Q: What surface does the binder cover?

A: A patch of the bacterial flagellar assembly factor FliW, where hydrophobic side chains lie among loops carrying charged ones. All structures and binding effects here are computed and would need testing by experiment.

Q: These are the starting sequences.

Target: MNIKTTRFGDLEIDERTIITFPEGIIGFEKHKRFVILTKKTNAPLRWLQSVEEPRLAFIIINPFLFKSDYQPAIDGKDLSLLRLKSLEEAEILTIVVVPDNPRDMVANLMAPIVINPELCLAKQVIINDTSYPTRYRILDSYDKNPDAARAVSC

Starting minibinder: DDEEIDAVLRRLLEAVFESDDNTSLDDLYEIVEKLARKFGVSADTFREMVEFMEILFRIFFKNSKRRQ

Co-folded model of the target and the binder:
């Protein structure tokens, strides 16, 4: 299947890799079909590209790379919608916004994307935990502990 | 100036985020040097690029968590 993208041009994709968002993405609810694009396997940065709208793509990142203690509580209704038996079967990603100053990049920890990779079903889920912000400053996790690995200077 | 620094750091971020989990810090320094030459950056801008890259490596790449 051929798709058009503004970032990567025309791409040939395997239709089996299309991820269906039955409810879309918050703010983009009419867009239900996406593919994950990456130049290299296991890249920390990936693109969630709309199959049908060439200009619509999101930057996505595994939140555990920068917040290892992230514990999204996904309720049973969302797991059932995605046909997951447990969260261990899921892939969890977060949308990243990179502003003009990239040091200020943020991830939406309040609303992760939960994917059943076997069935290619996904939902953007709102987490009922008030400690997780919509604009988590990714690079501030380093700034909070800049000297943790180098606390030998005194 | 500030718009130039932001644009260069954005290019660096894009190149870094297209790297895989086997990427070393030395591989990332090669990317920094390539972009610095391409854009003819000042010494101060180059230092900011290196510092930014080291932060990204520490946060996003699995090998950054190991002691050398």
């Amino acid at each position: 299947m051929n798709i058009k993208t503004t970032r990567f041009g025309d791409l040939e994709i395997d239709e089996r890799t299309i991820i269906t968002f039955p409810e879309g993405i918050i703010g983009f609810e009419k867009h239900k079909r996406f593919v994950i694009l990456t130049k290299k396997t296991n890249a920390p940065l990936r693109w969630l590209q709309s199959v049908e709208e060439p200009r619509l793509a999101f930057i996505i990142i595994n939140p555990f790379l920068f917040k290892s203690d992230y514990q999204p509580a996904i309720d049973g209704k969302d797991l059932s919608l995605l046909r997951l038996k447990s969260l261990e079967e899921a892939e969890i990603l977060t949308i990243v916004v990179v502003p003009d100053n990239p040091r200020d990049m943020v991830a939406n920890l309040m609303a992760p994307i939960v994917i059943n990779p076997e069935l290619c079903l996904a939902k953007q889920v709102i987490i009922n935990d008030t400690s997780y912000p919509t604009r988590y400053r990714i690079l501030d996790s380093y700034d909070k502990n800049p000297d943790a690995a180098r606390a030998v200077s005194c | 100036d500030d718009e130039e620094i932001d644009a260069v750091l954005r290019r660096l971020l894009e190149a870094v985020f297209e790297s895989d989990d086997n990427t070393s810090l030395d591989d990332l320094y090669e990317i920094v040097e390539k972009l610095a030459r391409k854009f003819g950056v000042s010494a101060d801008t180059f230092r900011e690029m290196v510092e930014f890259m080291e932060i990204l490596f520490r946060i996003f790449f699995k090998n950054s968590k190991r002691r050398q």

Binder Phe17 rests on target Leu45, and binder Glu18 forms a salt bridge with target Lys39. Could Phe17→Tyr with Glu18→Gln cost the binder some predicted grip?

A: Yes, the modelled grip loosens greatly, and no reliable pose emerges. The added hydroxyl or the lost charge could be responsible. The starting sequence remains the working design.

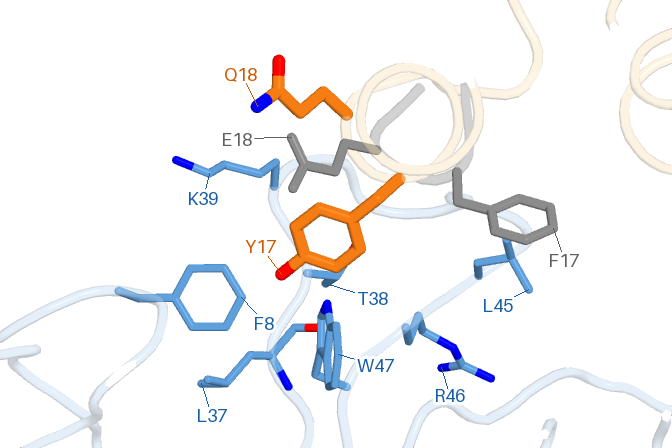
Phe17→Tyr and Glu18→Gln near target Lys39 and Leu45, with old side chains gray, new ones orange and target residues blue. Dashes in these pictures mark polar contacts in a single prediction; the text goes by what most predictions agree on, which may be fewer bonds.

Q: Does Leu9→Met, in the first helix against target Pro102 and Arg103, improve predicted recognition?

A: No, it worsens, and the edit is dropped. The binder's placement becomes uncertain, so contacts cannot explain why.

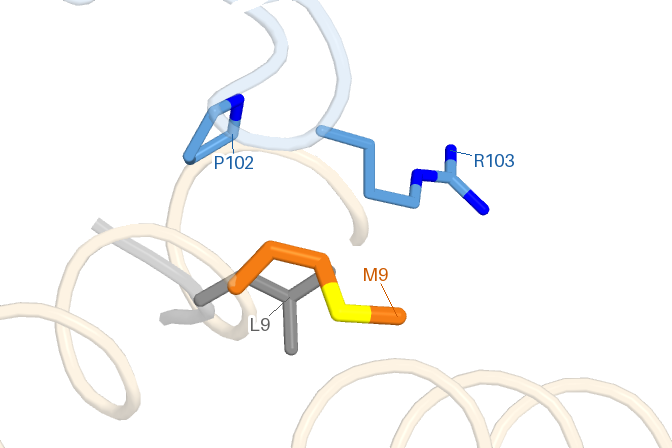
Leu9→Met beside target Pro102 and Arg103.

Q: In that helix, Asp6 touches target Asp100 and Asn101. Is the Asp6→Asn variant predicted to bind less well?

A: No, better, and it becomes the working design. Asn6 also reaches target Pro102. Removing a negative charge beside target Asp100 probably relieves repulsion.

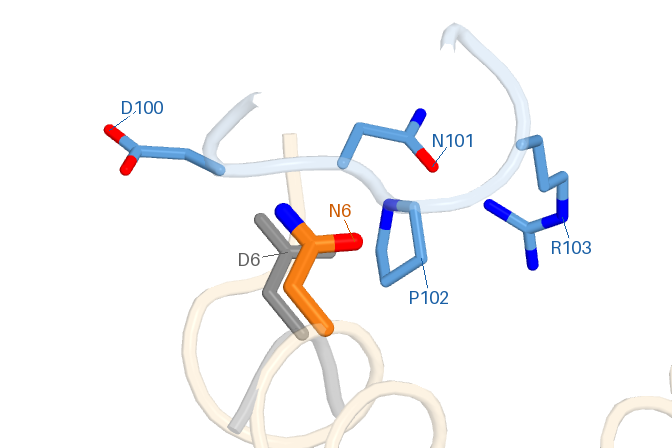
Asp6→Asn beside target Asp100, Asn101 and Pro102.

Q: The next step combines Leu9→Ala, Glu18→Lys, Ile59→Asn and Phe60→Met. Besides the contacts of Leu9 and Glu18, this involves Ile59 on target Phe66, Leu139 and Tyr142, and Phe60 on target Pro44, Leu45, Ile61 and Ile138. Is it worth synthesizing for tighter binding?

A: No, it is predicted to bind far worse, without a dependable pose. Reduced hydrophobic packing and a reversed charge are plausible causes, but cannot be separated.

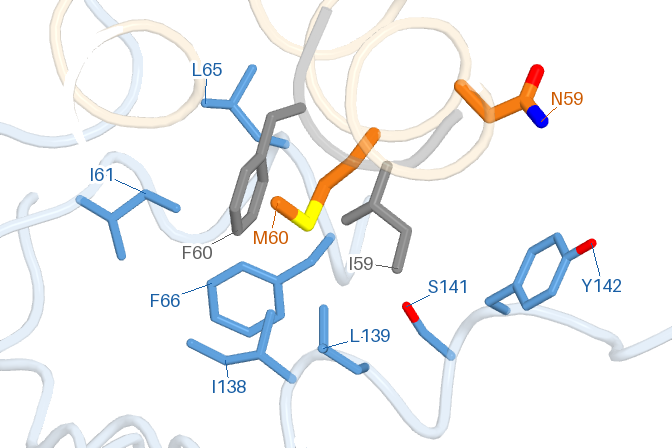
Ile59→Asn and Phe60→Met laid onto the earlier pose, near target Ile61, Phe66 and Leu139.

Q: Glu18 still pairs with target Lys39, while its loop neighbor Ser19 grazes target Lys40, Ala43 and Pro44. Could Glu18→Gly with Ser19→Leu weaken the predicted grip?

A: Yes, severely, so the pair is discarded. With no trustworthy pose, the cause is unclear.

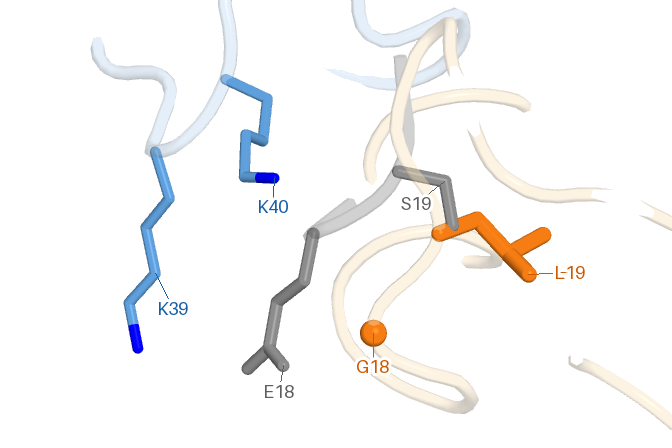
Glu18→Gly and Ser19→Leu laid onto the earlier pose, near target Lys39 and Lys40.

Q: Do Glu18→Arg, Glu48→Arg, Ile59→Val and Phe61→Tyr together improve predicted recognition? The glutamates pair with target Lys39 and Arg103, Ile59 sits as before, and Phe61 touches target Pro44.

A: No, it is about the same, and the working design stands. Both salt bridges vanish, Val59 loses target Tyr142, and Tyr61 keeps target Pro44. Those bridges appear dispensable here.

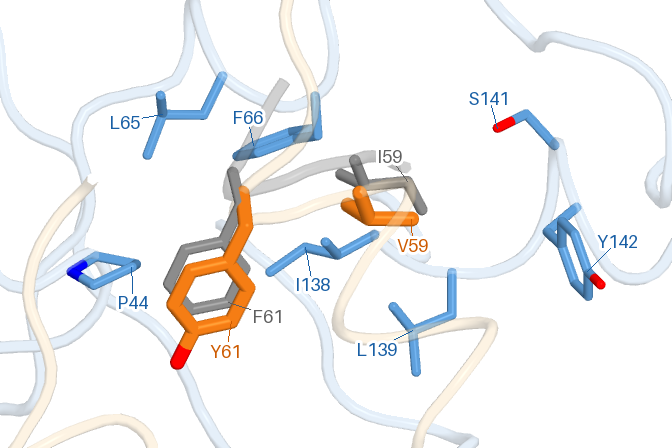
Ile59→Val and Phe61→Tyr near target Pro44, Phe66 and Leu139.

Q: Binder Phe17 now contacts target Leu45, Arg46, Trp47 and Ile59, and Phe60 retains its hydrophobic partners. Is Phe17→Ile with Phe60→Ile predicted to bind less well?

A: No, better, and both carry forward. Ile17 keeps the same partners, Ile60 gives up target Leu45, and binder Ser64 gains target Leu65. Smaller hydrophobic side chains may let the binder settle better, though neither edit is isolated.

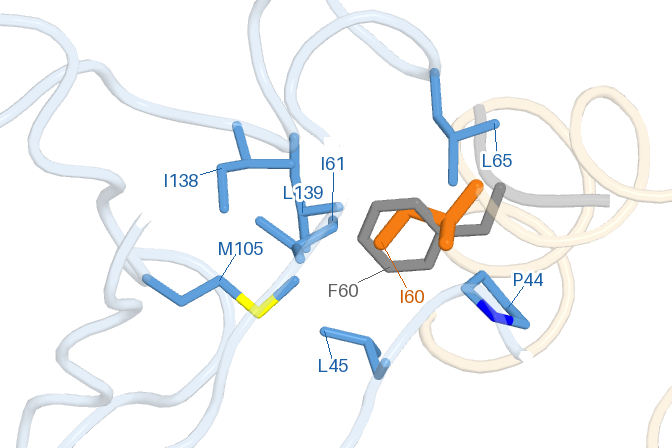
Phe60→Ile near target Pro44, Ile61 and Ile138.

Q: Ile55, in the third helix, lies against target Leu139 and Tyr142. Is Ile55→Tyr worth making?

A: No, predicted binding is much worse. Tyr55 hydrogen-bonds to target Asp143 but leaves Leu139, while binder Ile59 and Ile60 lose target Phe66 and Ile61 respectively. The ring probably displaces the helix, costing more than a hydrogen bond repays.

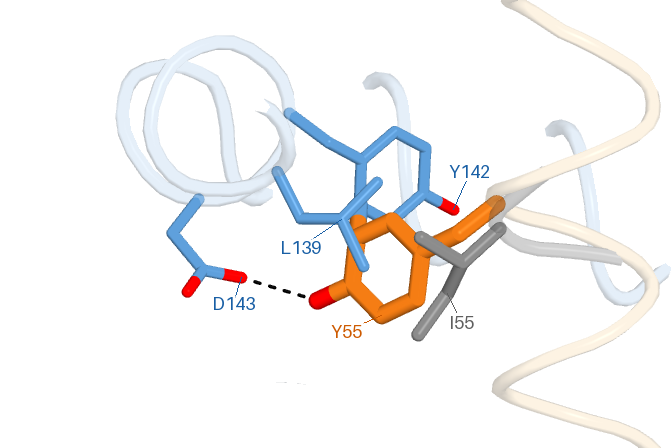
Ile55→Tyr near target Leu139, Tyr142 and Asp143.

Q: Glu18 now leans on target Phe8. Could Glu18→Ala cost some predicted grip?

A: No, it stays much as before, and the edit is not kept. Ala18 makes no lasting contact, while binder Asp21 pairs with target Lys40. The glutamate seems to contribute little.

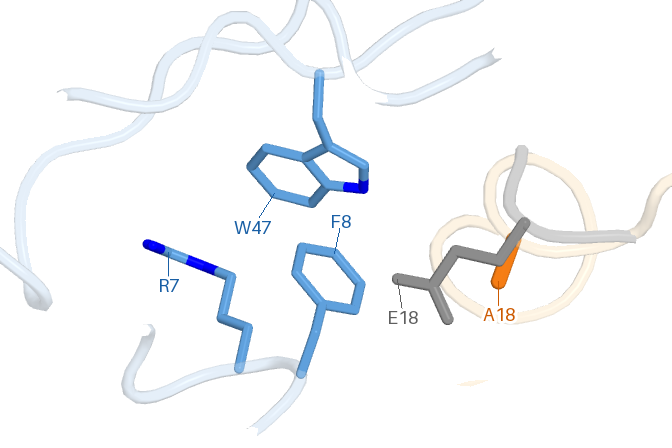
Glu18→Ala near target Phe8 and Trp47.

Q: Does Glu18→Gly alone, replacing that same side chain on target Phe8, improve predicted recognition?

A: Yes, and it joins the working design. Gly18 forms a backbone-to-backbone hydrogen bond with target Leu45, and binder Asp21 hydrogen-bonds to target Asn42. Glycine may permit a loop shape that alanine cannot. Its earlier poor showing came with Leu19 and both original phenylalanines at 17 and 60, so context may matter.

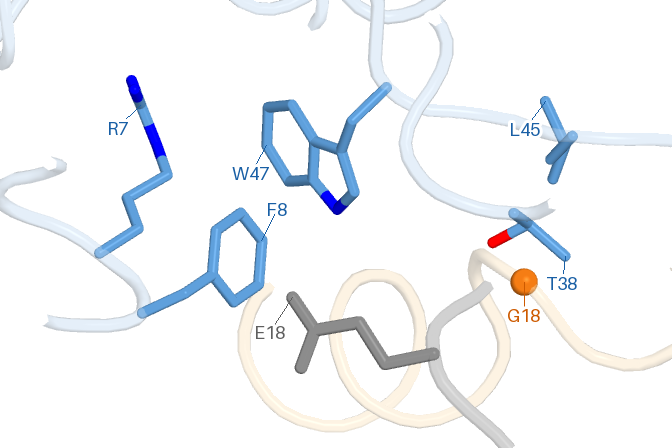
Glu18→Gly near target Phe8 and Leu45.

Q: Ser19 brushes target Ala43 and Pro44, and Ser64 contacts target Pro44 and Leu65. Is Ser19→Leu with Ser64→Ala predicted to bind less well?

A: No, better, and both are adopted. Their partners are unchanged, so contacts do not explain it. Alanine may suit the helix and its nonpolar neighbors better than serine.

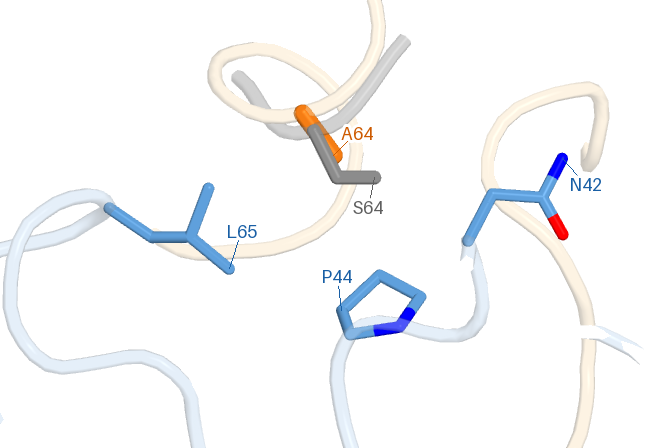
Ser64→Ala near target Pro44 and Leu65.

Q: Are Leu9→Thr, Arg58→Phe, Ile60→Leu and Ala64→Met worth synthesizing together? Currently Leu9 touches target Pro102 and Arg103, Arg58 target Tyr142, Ile60 target Pro44 and Ile61, and Ala64 target Pro44 and Leu65.

A: No, predicted binding is worse. Phe58 keeps its partner, Leu60 adds target Leu45, and Met64 adds target Asn42 and Ala43. However, Thr9 loses target Arg103, and binder Asn63 loses its hydrogen bond to target Leu65's backbone. Extra bulk may shift the helix end.

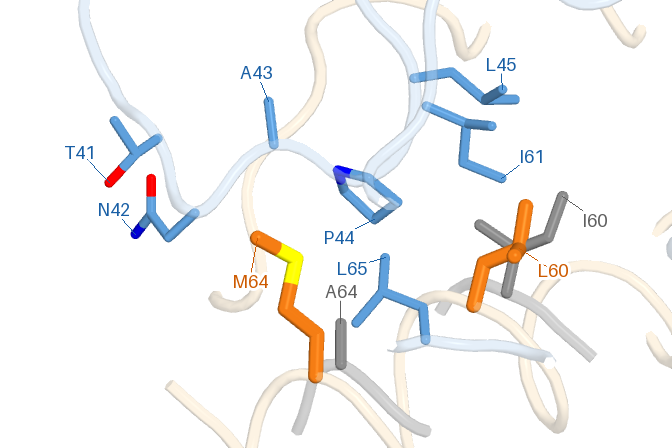
Ile60→Leu and Ala64→Met near target Asn42, Pro44 and Leu65.

Q: Could Leu9→Met with Asp21→Ala loosen the predicted grip? Leu9 sits as before, and Asp21 hydrogen-bonds to target Asn42 through both backbone and side chain.

A: No, it is roughly unchanged, and neither is kept. Ala21 preserves the backbone bond. Met9 loses target Arg103, which binder Glu51 picks up in a salt bridge, perhaps compensating.

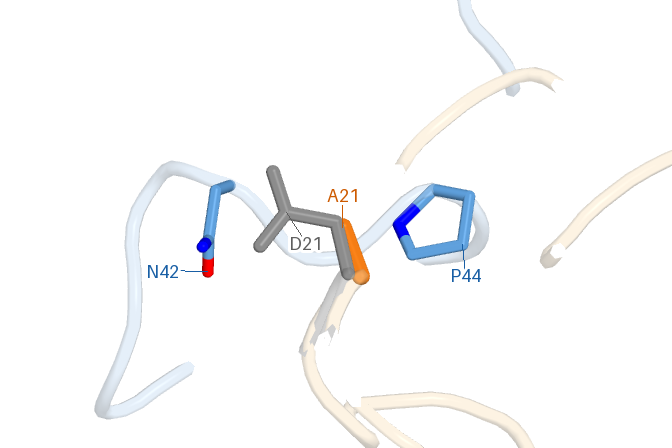
Asp21→Ala near target Asn42 and Pro44.

Q: Do Asp2→Gln, Asp21→Ala, Asp44→Glu and Phe61→Trp improve predicted recognition? Asp2 and Asp44 have no stable contacts, Asp21 holds target Asn42, and Phe61 touches target Pro44.

A: Yes, and all enter the working design. Gln2 skims target Asn101, Ala21 keeps its backbone bond, Glu44 stays clear, and Trp61 extends to target Leu45. Binder Glu48 and Glu51 gain interactions with target Arg103. The broader ring may help, but credit cannot be assigned.

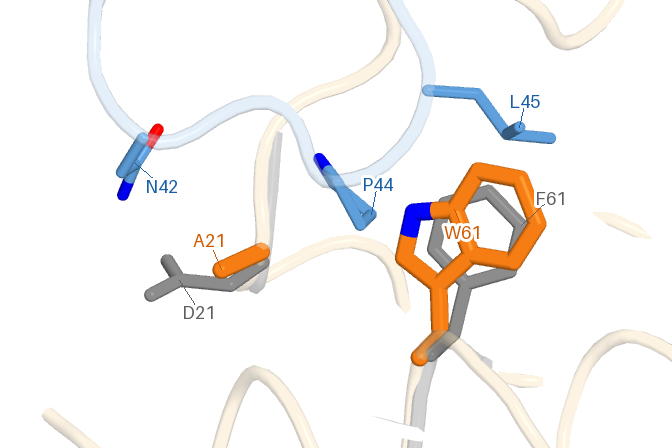
Asp21→Ala and Phe61→Trp near target Asn42, Pro44 and Leu45.

Q: Glu33, in the second helix, has no regular partner, while binder Ile59 contacts target Phe66, Leu139, Ser141 and Tyr142. Is Glu33→Arg with Ile59→Val predicted to bind less well?

A: No, about as well, and the working design stays. Arg33 just reaches target Ser153, and Val59 trades target Phe66 and Ser141 for Ile138. Valine seems hydrophobic enough for this spot.

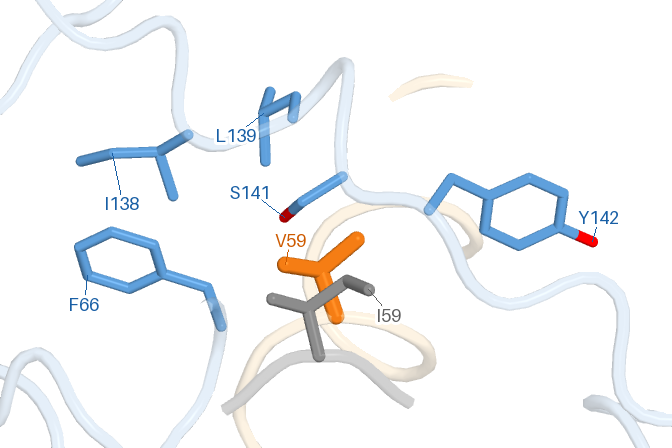
Ile59→Val near target Phe66, Ile138 and Leu139.

Q: Are Leu19→Phe, Asp20→Asn, Arg58→Gln and Asn63→His worth making together? Leu19 grazes target Ala43 and Pro44, Asp20 pairs with target Lys40, Arg58 touches target Tyr142, and Asn63 bonds to target Leu65's backbone.

A: No, predicted binding is worse. Phe19 and Gln58 keep their neighbors, but Asn20 loses the salt bridge and His63 the hydrogen bond. Those losses may explain the decline.

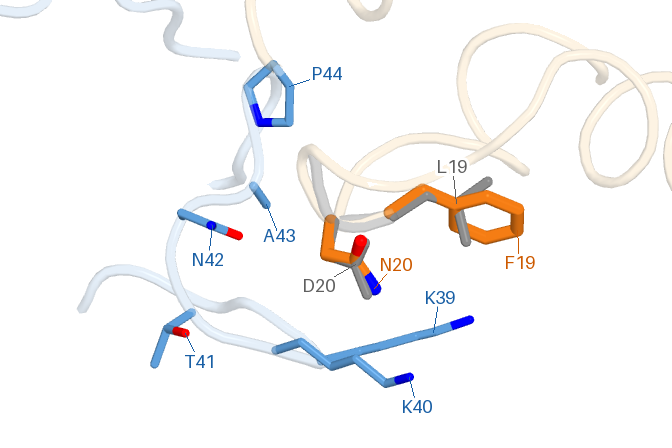
Asp20→Asn and Leu19→Phe near target Lys40, Ala43 and Pro44.

Q: Which design is best overall?

A: The one completed by Asp2→Gln, Asp21→Ala, Asp44→Glu and Phe61→Trp. It is predicted to bind far better than the start, with a confidently modelled interface.

Its sequence: DQEEINAVLRRLLEAVIGLDANTSLDDLYEIVEKLARKFGVSAETFREMVEFMEILFRIIWKNAKRRQ

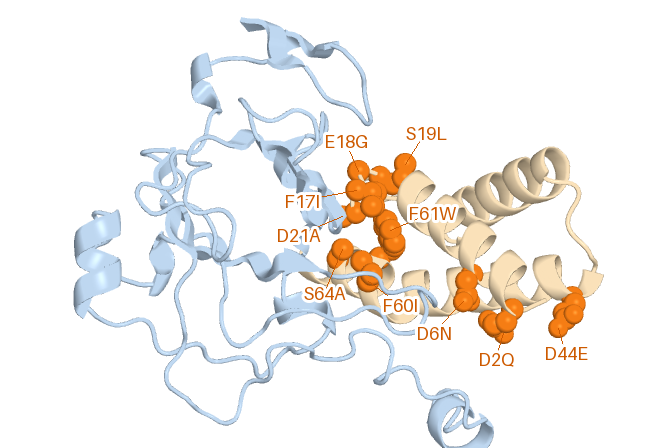
The final complex, with the target pale blue, the binder pale orange and side chains that differ from the start as orange spheres.

Q: What does this target want from a binder?

A: The predictions favor a hydrophobic third helix: Phe52, Ile55, Leu56 and Ile59 around target Leu139, then Ile60, Trp61 and a small Ala64 over target Pro44. In the first helix, they favor neutral Asn6 beside target Asp100, with Leu9 and Leu13 packing nearby and Arg10 bonding to the target's backbone. In the loop, they favor hydrophobic Ile17 and flexible Gly18 against the target's Leu45 strand.

Polar contacts complete the modelled interface: binder Asp20 with target Lys40, Glu48 and Glu51 with target Arg103, and Asn63 with target Leu65's backbone, though none is shown to be essential.

The predictions argue against tyrosine at binder position 55 and aspartate at 6. Less firmly, they discourage replacing Leu9, putting a polar residue at 59 or disturbing Asn63's hydrogen bond.